Design review of a minibinder against a secreted protein from Bauldia

Target, a secreted protein from Bauldia: MMMRKLVSSVALLVMTAPAFAAEPFEGSWAYDCSIPAGDLVPTVIKDGKIVYYESECDIGSVTPVGTAGQAWKVTASCAGEGETWDRNMMLAVEVGNEGEPVQLIEVDLDAGYVVANRRCGD

Starting binder: MKKLYDKYTFENFLELMEEIVEINPDMKDALIRAMFALAAIWRDDPEFLFENLEEVYEAGKKNQ

This is the structural model for those sequences.
Amino acid sequence: MMMRKLVSSVALLVMTAPAFAAEPFEGSWAYDCSIPAGDLVPTVIKDGKIVYYESECDIGSVTPVGTAGQAWKVTASCAGEGETWDRNMMLAVEVGNEGEPVQLIEVDLDAGYVVANRRCGD
Amino acid sequence: MKKLYDKYTFENFLELMEEIVEINPDMKDALIRAMFALAAIWRDDPEFLFENLEEVYEAGKKNQ
Repeated sequence: MMMRKLVSSVALLVMTAPAFAAEPFEGSWAYDCSIPAGDLVPTVIKDGKIVYYESECDIGSVTPVGTAGQAWKVTASCAGEGETWDRNMMLAVEVGNEGEPVQLIEVDLDAGYVVANRRCGD
Repeated sequence: MKKLYDKYTFENFLELMEEIVEINPDMKDALIRAMFALAAIWRDDPEFLFENLEEVYEAGKKNQ
């Protein structure tokens, strides 16, 4: 009586992610995300850029603050309406009960101005 | 840069926010909405929070 044992190979697929995960401050942000899409003009942070209604900034440096992963010191080079300027700012993200980003705080350290925006759906 | 506080207590954080609103009342709504996020930064790195909020204050004074 010949018994053949089949050896099951368990292949552990190690999925290497691309080099970068999205930062928590990336996304679409607005004061009121319920405004109809044709009228909504969100701030969009993606691909190293911050896009506003009539201006756009290229992010230069991003320095994490503290250990919670919810705040960053940011520099950027901006252009709009025929002008250019530099920005020095802090970004902070408020997370919800499941750790999802729910609000972005932008602090403009040069103008002395704070904006708080909700995370909109994509 | 002018240092306003030598102790980074929660009471001084609230006072600093009130000073910022006094300089620029138009920021009151934004700072109220930001309270939980700013308080979380205060708990994690109070010196950083104060340095940045004092910079907001000084920039606001400069623009008066």

Every structure and every effect on binding described here was computed rather than measured, so each is at best a plausible estimate.

Step 1. L38Y and D45N, made together on the starting design, gave a predicted loss. In the binder, Leu38 on helix 2 had only grazed target Met90, and Asp45 in the following loop had lightly touched target Val65 and Gly66. The variant could not be placed reliably on the target. Tyrosine may have been too bulky at position 38, but such faint original contacts explain little, and neither edit was tested alone.

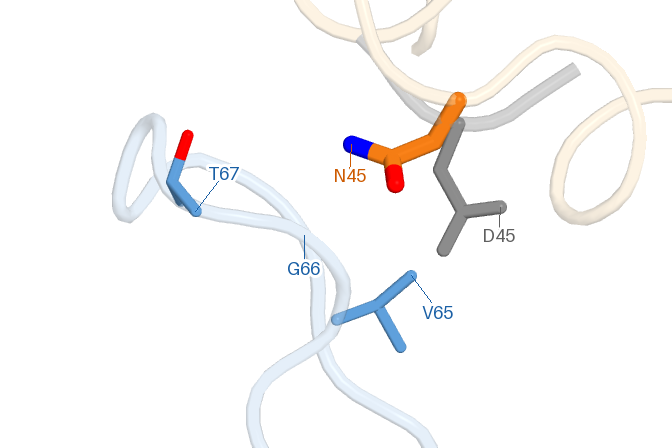
D45N near target Val65, Gly66 and Thr67, with the variant overlaid on the earlier pose (old side chain gray, new one orange, target residues blue). These views use one predicted model apiece and draw its polar contacts as dashes; the text counts only contacts that most of the models share.

Step 2. The combination of M27Y, A34W and A40I also brought a predicted loss against the starting design. On binder helix 2, Met27 had rested on target Gly112, Tyr113 and Val114, and Ala34 on target Ile105, while Ala40 had no consistent partner. No dependable binding position emerged. An alanine already touching a strand probably leaves little room for tryptophan, although the other edits may have contributed.

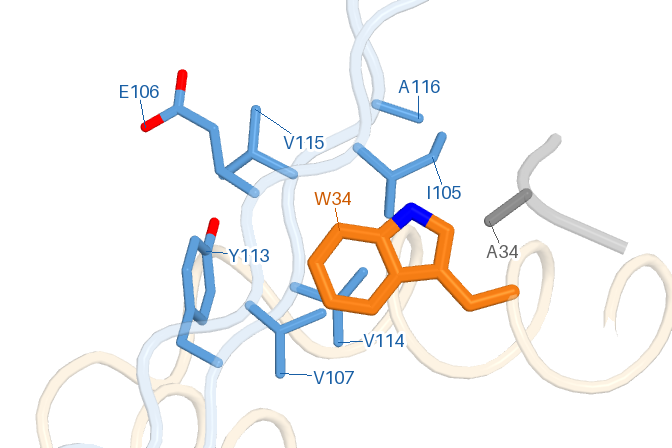
A34W superimposed on the earlier pose, beside target Ile105, Val107 and Val114.

Step 3. With D29L, A30F and F48V the result was a predicted loss, so the starting design remained the running best. Binder Asp29 had brushed target Tyr31, Ala30 had lain against target Val114, and Phe48 on helix 3 had covered target Val65, Lys73 and Met90. The edits added bulk at one end of the interface and removed it at the other. With the variant's placement uncertain, it was unclear which mattered.

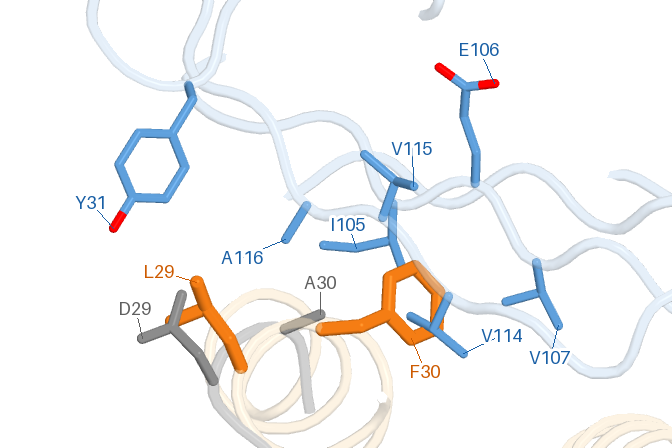
A30F and D29L laid over the earlier pose, with target Tyr31, Val114, Val115 and Ala116.

Step 4. E55Q alone produced a large predicted gain and became the running best. Glu55 on binder helix 3 had leaned on Leu109 in a target loop. Gln55 kept that contact and added a hydrogen bond to the same residue's backbone. Glutamine is about the size of glutamate, but its amide can donate a hydrogen bond. Removing a negative charge near target Asp110 may also have helped.

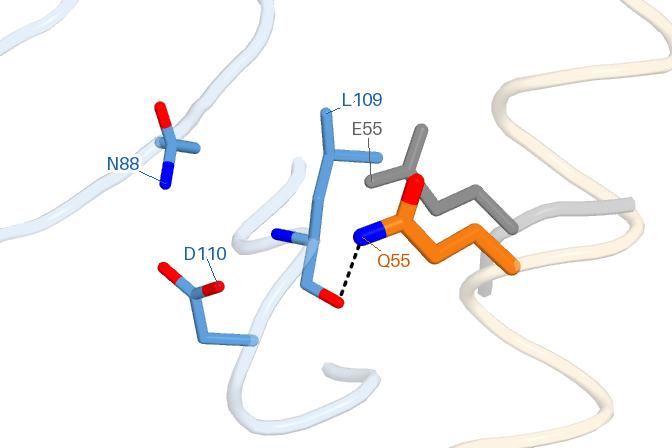
E55Q alongside target Asn88, Leu109 and Asp110.

Step 5. A30M, added to the Gln55 design, led to a large predicted loss and was dropped. Binder Ala30 had touched target Val114 and Val115, and Met30 extended this to target Tyr31 and Ala116. Elsewhere, binder Asp45 gained contact with target Val65, and binder Asn52 with target Met90. These richer contacts do not explain the loss. Possibly the long, flexible, nonpolar side chain fitted poorly against the target's backbone.

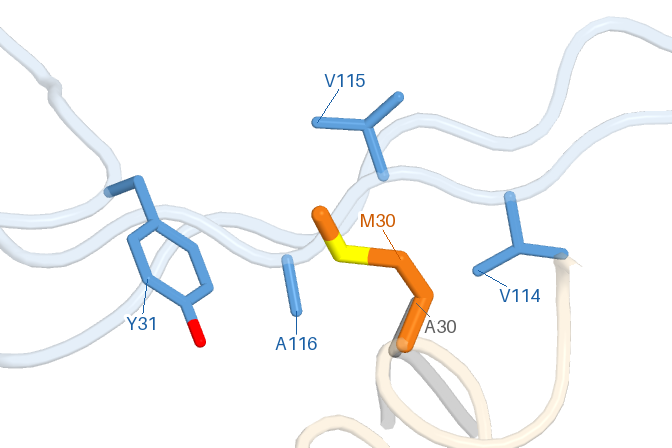
A30M among target Tyr31, Val114, Val115 and Ala116.

Step 6. A34I, L38A and N52I together came out as a large predicted loss. Binder Ala34 had sat against target Ile105, Leu38 had just reached target Met90, and Asn52 had met target Leu109. The new complex was too uncertain to read contacts from. As in step 2, a larger residue at position 34 may have held the helix away from the target, but neither step isolated that edit.

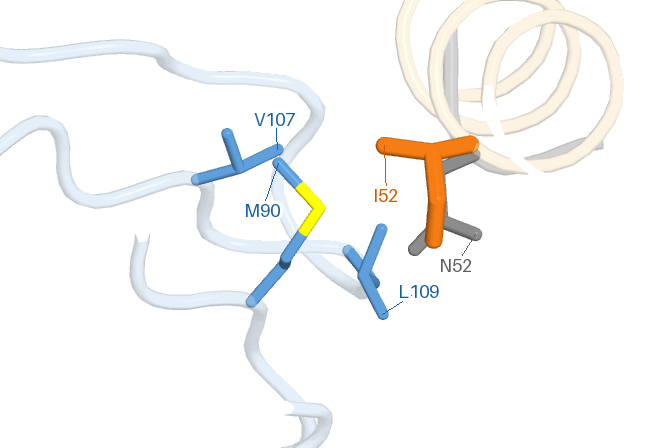
N52I with target Met90, Val107 and Leu109.

Step 7. Combining A30V, D44H and Q55T caused a large predicted loss, with no trustworthy bound arrangement. Binder Asp44, at the end of helix 2, had touched target Gly66 and hydrogen-bonded to the backbone of Thr67 and Ala68. A carboxylate suits a loop's backbone NH groups, and histidine would probably replace it poorly. Threonine may also have been too short to reach target Leu109 as Gln55 had, while Val30 put a branched side chain where alanine had met target Val114 and Val115.

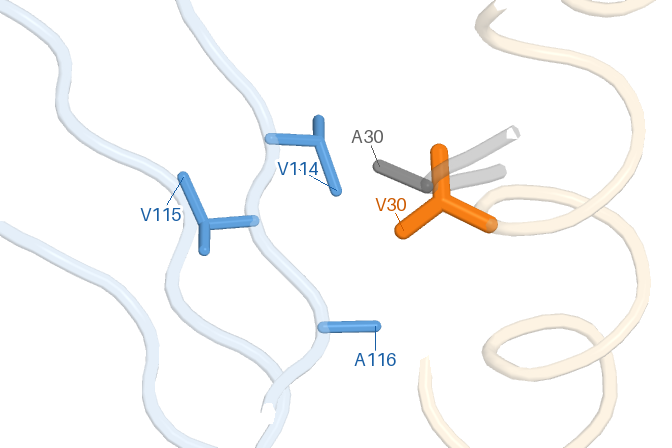
A30V next to target Val114, Val115 and Ala116.

Step 8. For A30L, F36Q and A59L the prediction was a large loss, leaving the step 4 design as the running best. Binder Ala30 had contacted target Val114 and Val115, and Phe36 had skimmed target Glu94. Ala59 on helix 3 had lain just within reach of target Leu109 through Gly112. The variant found no convincing position. Either leucine could have crowded the interface, though no new contacts were available to confirm this.

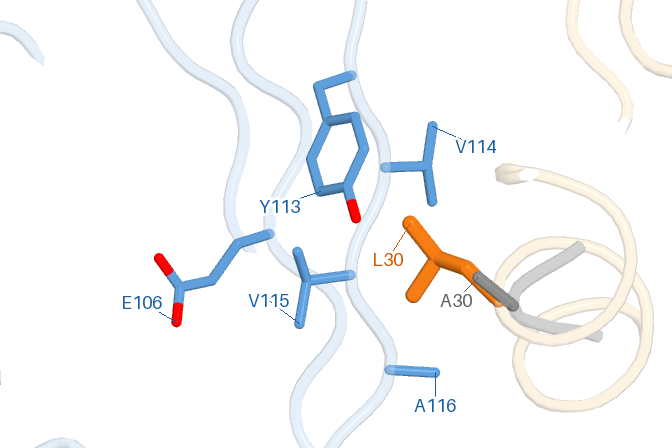
A30L placed on the earlier pose, near target Val114, Val115 and Ala116.

Step 9. A30H with F36Y yielded a predicted gain, and both edits joined Gln55 in the running best. Binder His30 retained target Val114 and Val115, reached Tyr31 and hydrogen-bonded to the Ala116 backbone. Binder Tyr36 settled against target Glu94, which phenylalanine had hardly met. Binder Arg33 also gained contact with target Arg118, while binder Asp29 lost a hydrogen bond to target Tyr31. Methionine at position 30 had reached the same neighbours without a hydrogen bond, which suggests that histidine's polar ring mattered, but the gain belongs to the pair.

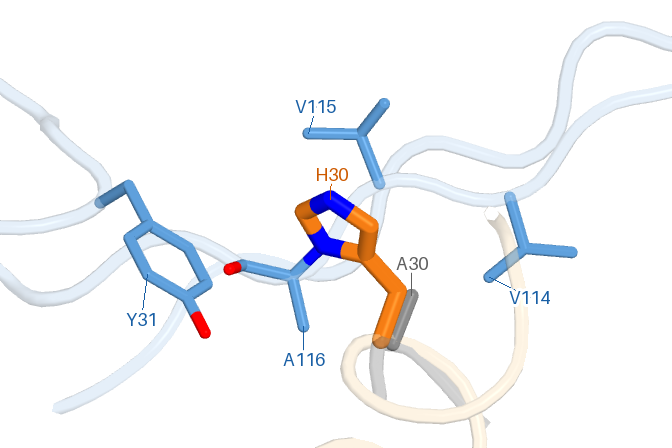
A30H beside target Tyr31, Val114, Val115 and Ala116.

Step 10. D44I and F48E resulted in a large predicted loss, and the binder's position became uncertain. Binder Asp44 had touched target Gly66 and bonded to the Thr67 backbone, a bond that an isoleucine side chain cannot make. Glu48 put a charge where phenylalanine had covered target Val65, Lys73 and Met90. Any attraction to that lysine was apparently too little to offset the combined changes.

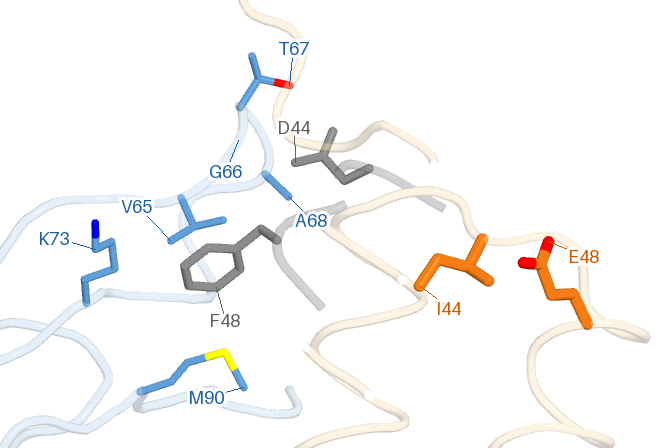
D44I and F48E overlaid on the earlier pose, with target Val65, Gly66, Thr67, Lys73 and Met90.

Step 11. The set M27F, Y36K and Q55F registered a large predicted loss. All three binder positions kept their partners: Phe27 lay on target Tyr113 and Val114 and added Gly112, Lys36 met target Glu94, and Phe55 met target Leu109. Binder Asp45 gained target Val65. However, binder Asp44 lost its contact with target Gly66 and its bond to Thr67, and binder Asn63 lost its bond to the target Ala111 backbone. The edits may have shifted the binder enough to loosen these outlying attachments.

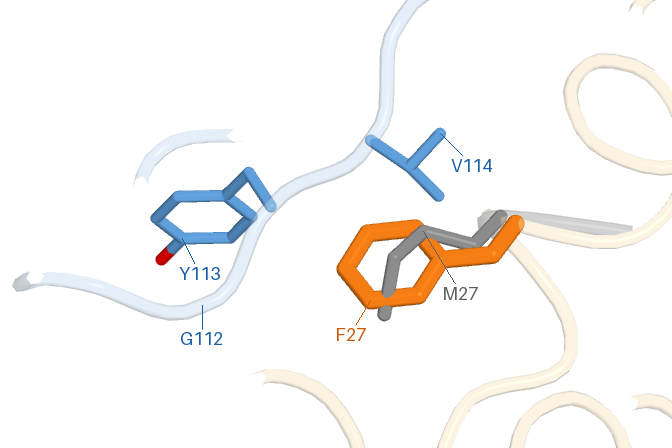
M27F against target Gly112, Tyr113 and Val114.

Step 12. Making A37E, D44N and F48Y gave a large predicted loss. Binder Ala37 had lightly touched target Glu94 and Ile105, whereas Glu37 pressed on target Val93 and Ile105, and binder Tyr36 lost contact with Glu94. Asn44 gave up the aspartate's hydrogen bond and scarcely reached target Thr67. Tyr48 kept the same target partners as phenylalanine. An acid placed among nonpolar residues near target Glu94, and a weaker hold on the loop, are both plausible causes.

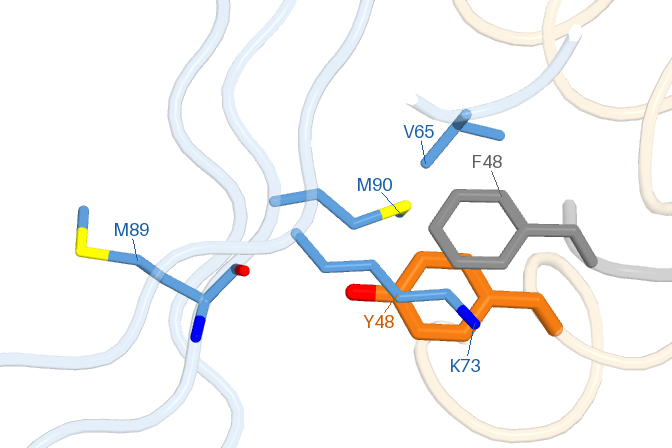
F48Y with target Val65, Lys73 and Met90.

Step 13. Q55E paired with N63K ended in a large predicted loss. The contacts changed too little to explain it. Binder position 55 rested on target Leu109 before and after, the hydrogen bond from step 4 being already absent in the running best. Lys63, near the binder's end, kept the bond to the target Ala111 backbone and added packing there. Since Q55E reversed step 4, the restored negative charge is the likelier cause, though Lys63 cannot be cleared.

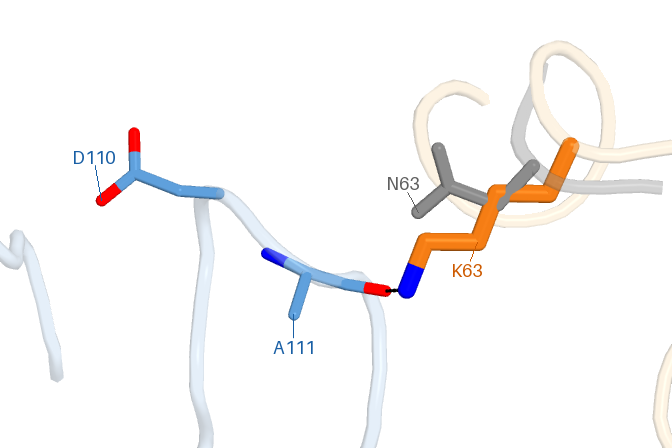
N63K near target Asp110 and Ala111.

Step 14. L31Y, Y36L and N63P amounted to a large predicted loss. Binder Leu31 had contacted target Val114, Tyr36 target Glu94, and Asn63 the target Ala111 backbone, but none of the replacements held a consistent contact. Binder Asp44 also came away from target Gly66, and a new bond from binder Asn24 to the target Gly112 backbone did not compensate. Tyrosine may not have fitted the leucine's space, and proline cannot donate a hydrogen bond.

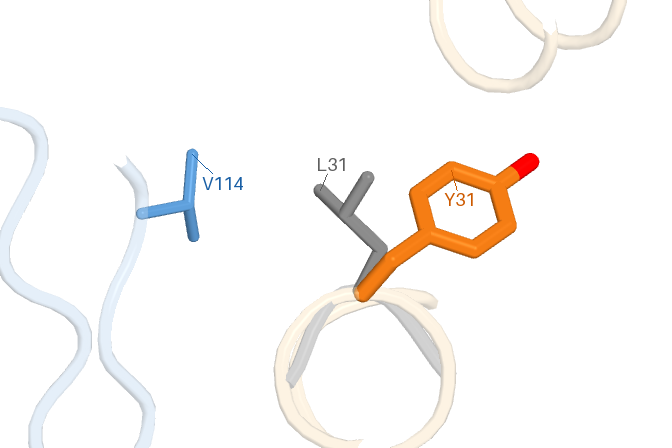
L31Y and target Val114.

Step 15. After L31Q and A59E, the prediction showed a large loss and no reliable placement. Gln31 put a polar amide where the binder's leucine had met nonpolar target Val114. Glu59 replaced an alanine that had skirted the target stretch containing Asp110. Lost hydrophobic packing or charge repulsion could each account for the result.

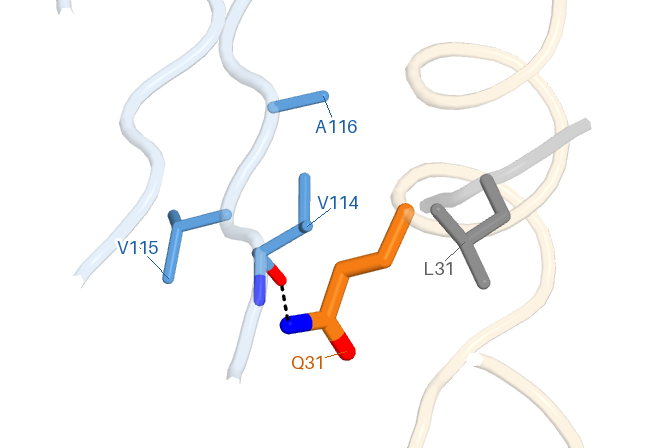
L31Q beside target Val114, Val115 and Ala116.

Step 16. L31W and V56K incurred a large predicted loss, so the step 9 design stayed the running best. Binder Leu31 had lain on target Val114, and Val56 on helix 3 had contacted target Gly112 and Tyr113. The variant's binding position was unresolved. A bulky ring and a long charged side chain probably suited this compact patch poorly, and either might have disturbed packing between the binder's helices.

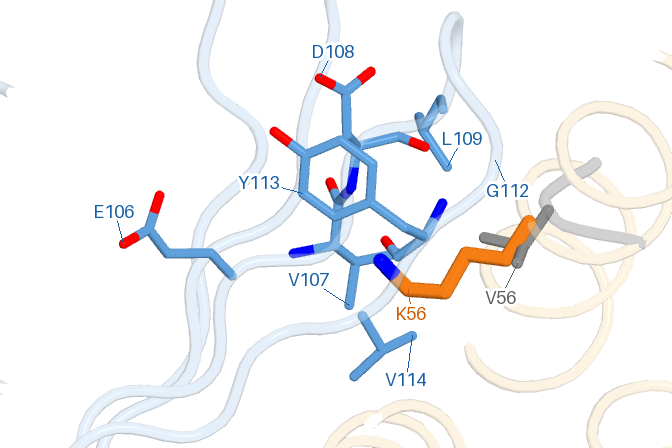
V56K superimposed on the earlier pose, with target Val107, Gly112, Tyr113 and Val114.

Step 17. Y36R, F48Q and N52A delivered a predicted gain, and all three were kept. Binder Arg36 stayed against target Glu94, offering a complementary charge, although no salt bridge was seen. Gln48 retained only target Val65, giving up Lys73 and Met90, while Ala52 touched target Met90 instead of Leu109. Binder Asp44 gained a bond to the target Ala68 backbone, and binder Asp45 gained contact with target Val65 and a bond to the Gly66 backbone. Smaller side chains on helix 3 may have let this end sit closer to the target loop, but no edit can be credited alone.

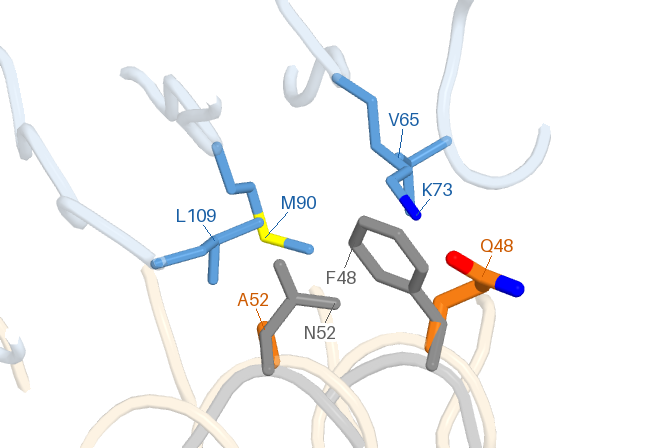
F48Q and N52A with target Val65, Lys73, Met90 and Leu109.

The best design overall came from step 17 and carried A30H, F36R, F48Q, N52A and E55Q. It showed a large predicted gain over the start, with a confidently modelled interface.

Final binder: MKKLYDKYTFENFLELMEEIVEINPDMKDHLIRAMRALAAIWRDDPEQLFEALEQVYEAGKKNQ

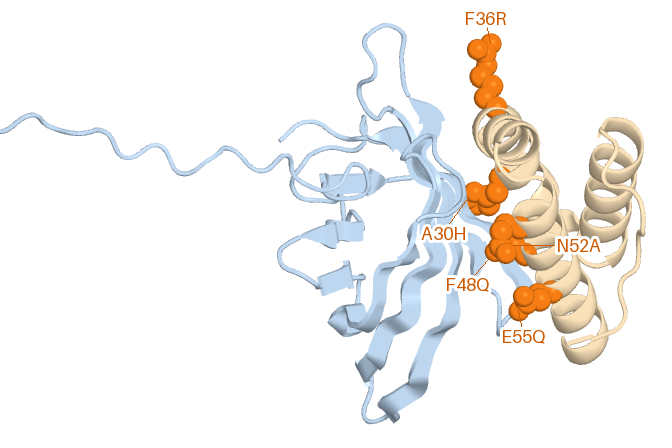
The whole final complex, with the target pale blue, the binder pale orange and the side chains that differ from the start as orange spheres.

Along the target's strands, the predictions favored a close nonpolar fit. Binder Met27, Leu31 and Val56 gathered around target Val114, Ala34 and Ala37 lay on target Ile105, Ile41 met target Ala71, and Ala52 met target Met90. Variants that put larger or more polar residues at positions 27, 31, 34, 37 or 56 all lost, though always with other edits present.

Around that core, the favored design used polar side chains that bonded to the target's backbone: His30 to Ala116, Arg33 to Tyr31 and Ala116, Asp44 to Thr67 and Ala68, Asp45 to Gly66, and Asn63 to Ala111. Binder arginine at position 36 was compatible with target Glu94, and position 48 did not need an aromatic ring in the final combination.

The clearest predicted preferences, each from a single edit, were for glutamine over glutamate at binder position 55 and against methionine at position 30. More tentatively, the predictions argued against other large nonpolar residues at position 30, replacing binder Asp44, and adding acids near target Glu94 or Asp110. Extra contacts alone did not signal a predicted gain.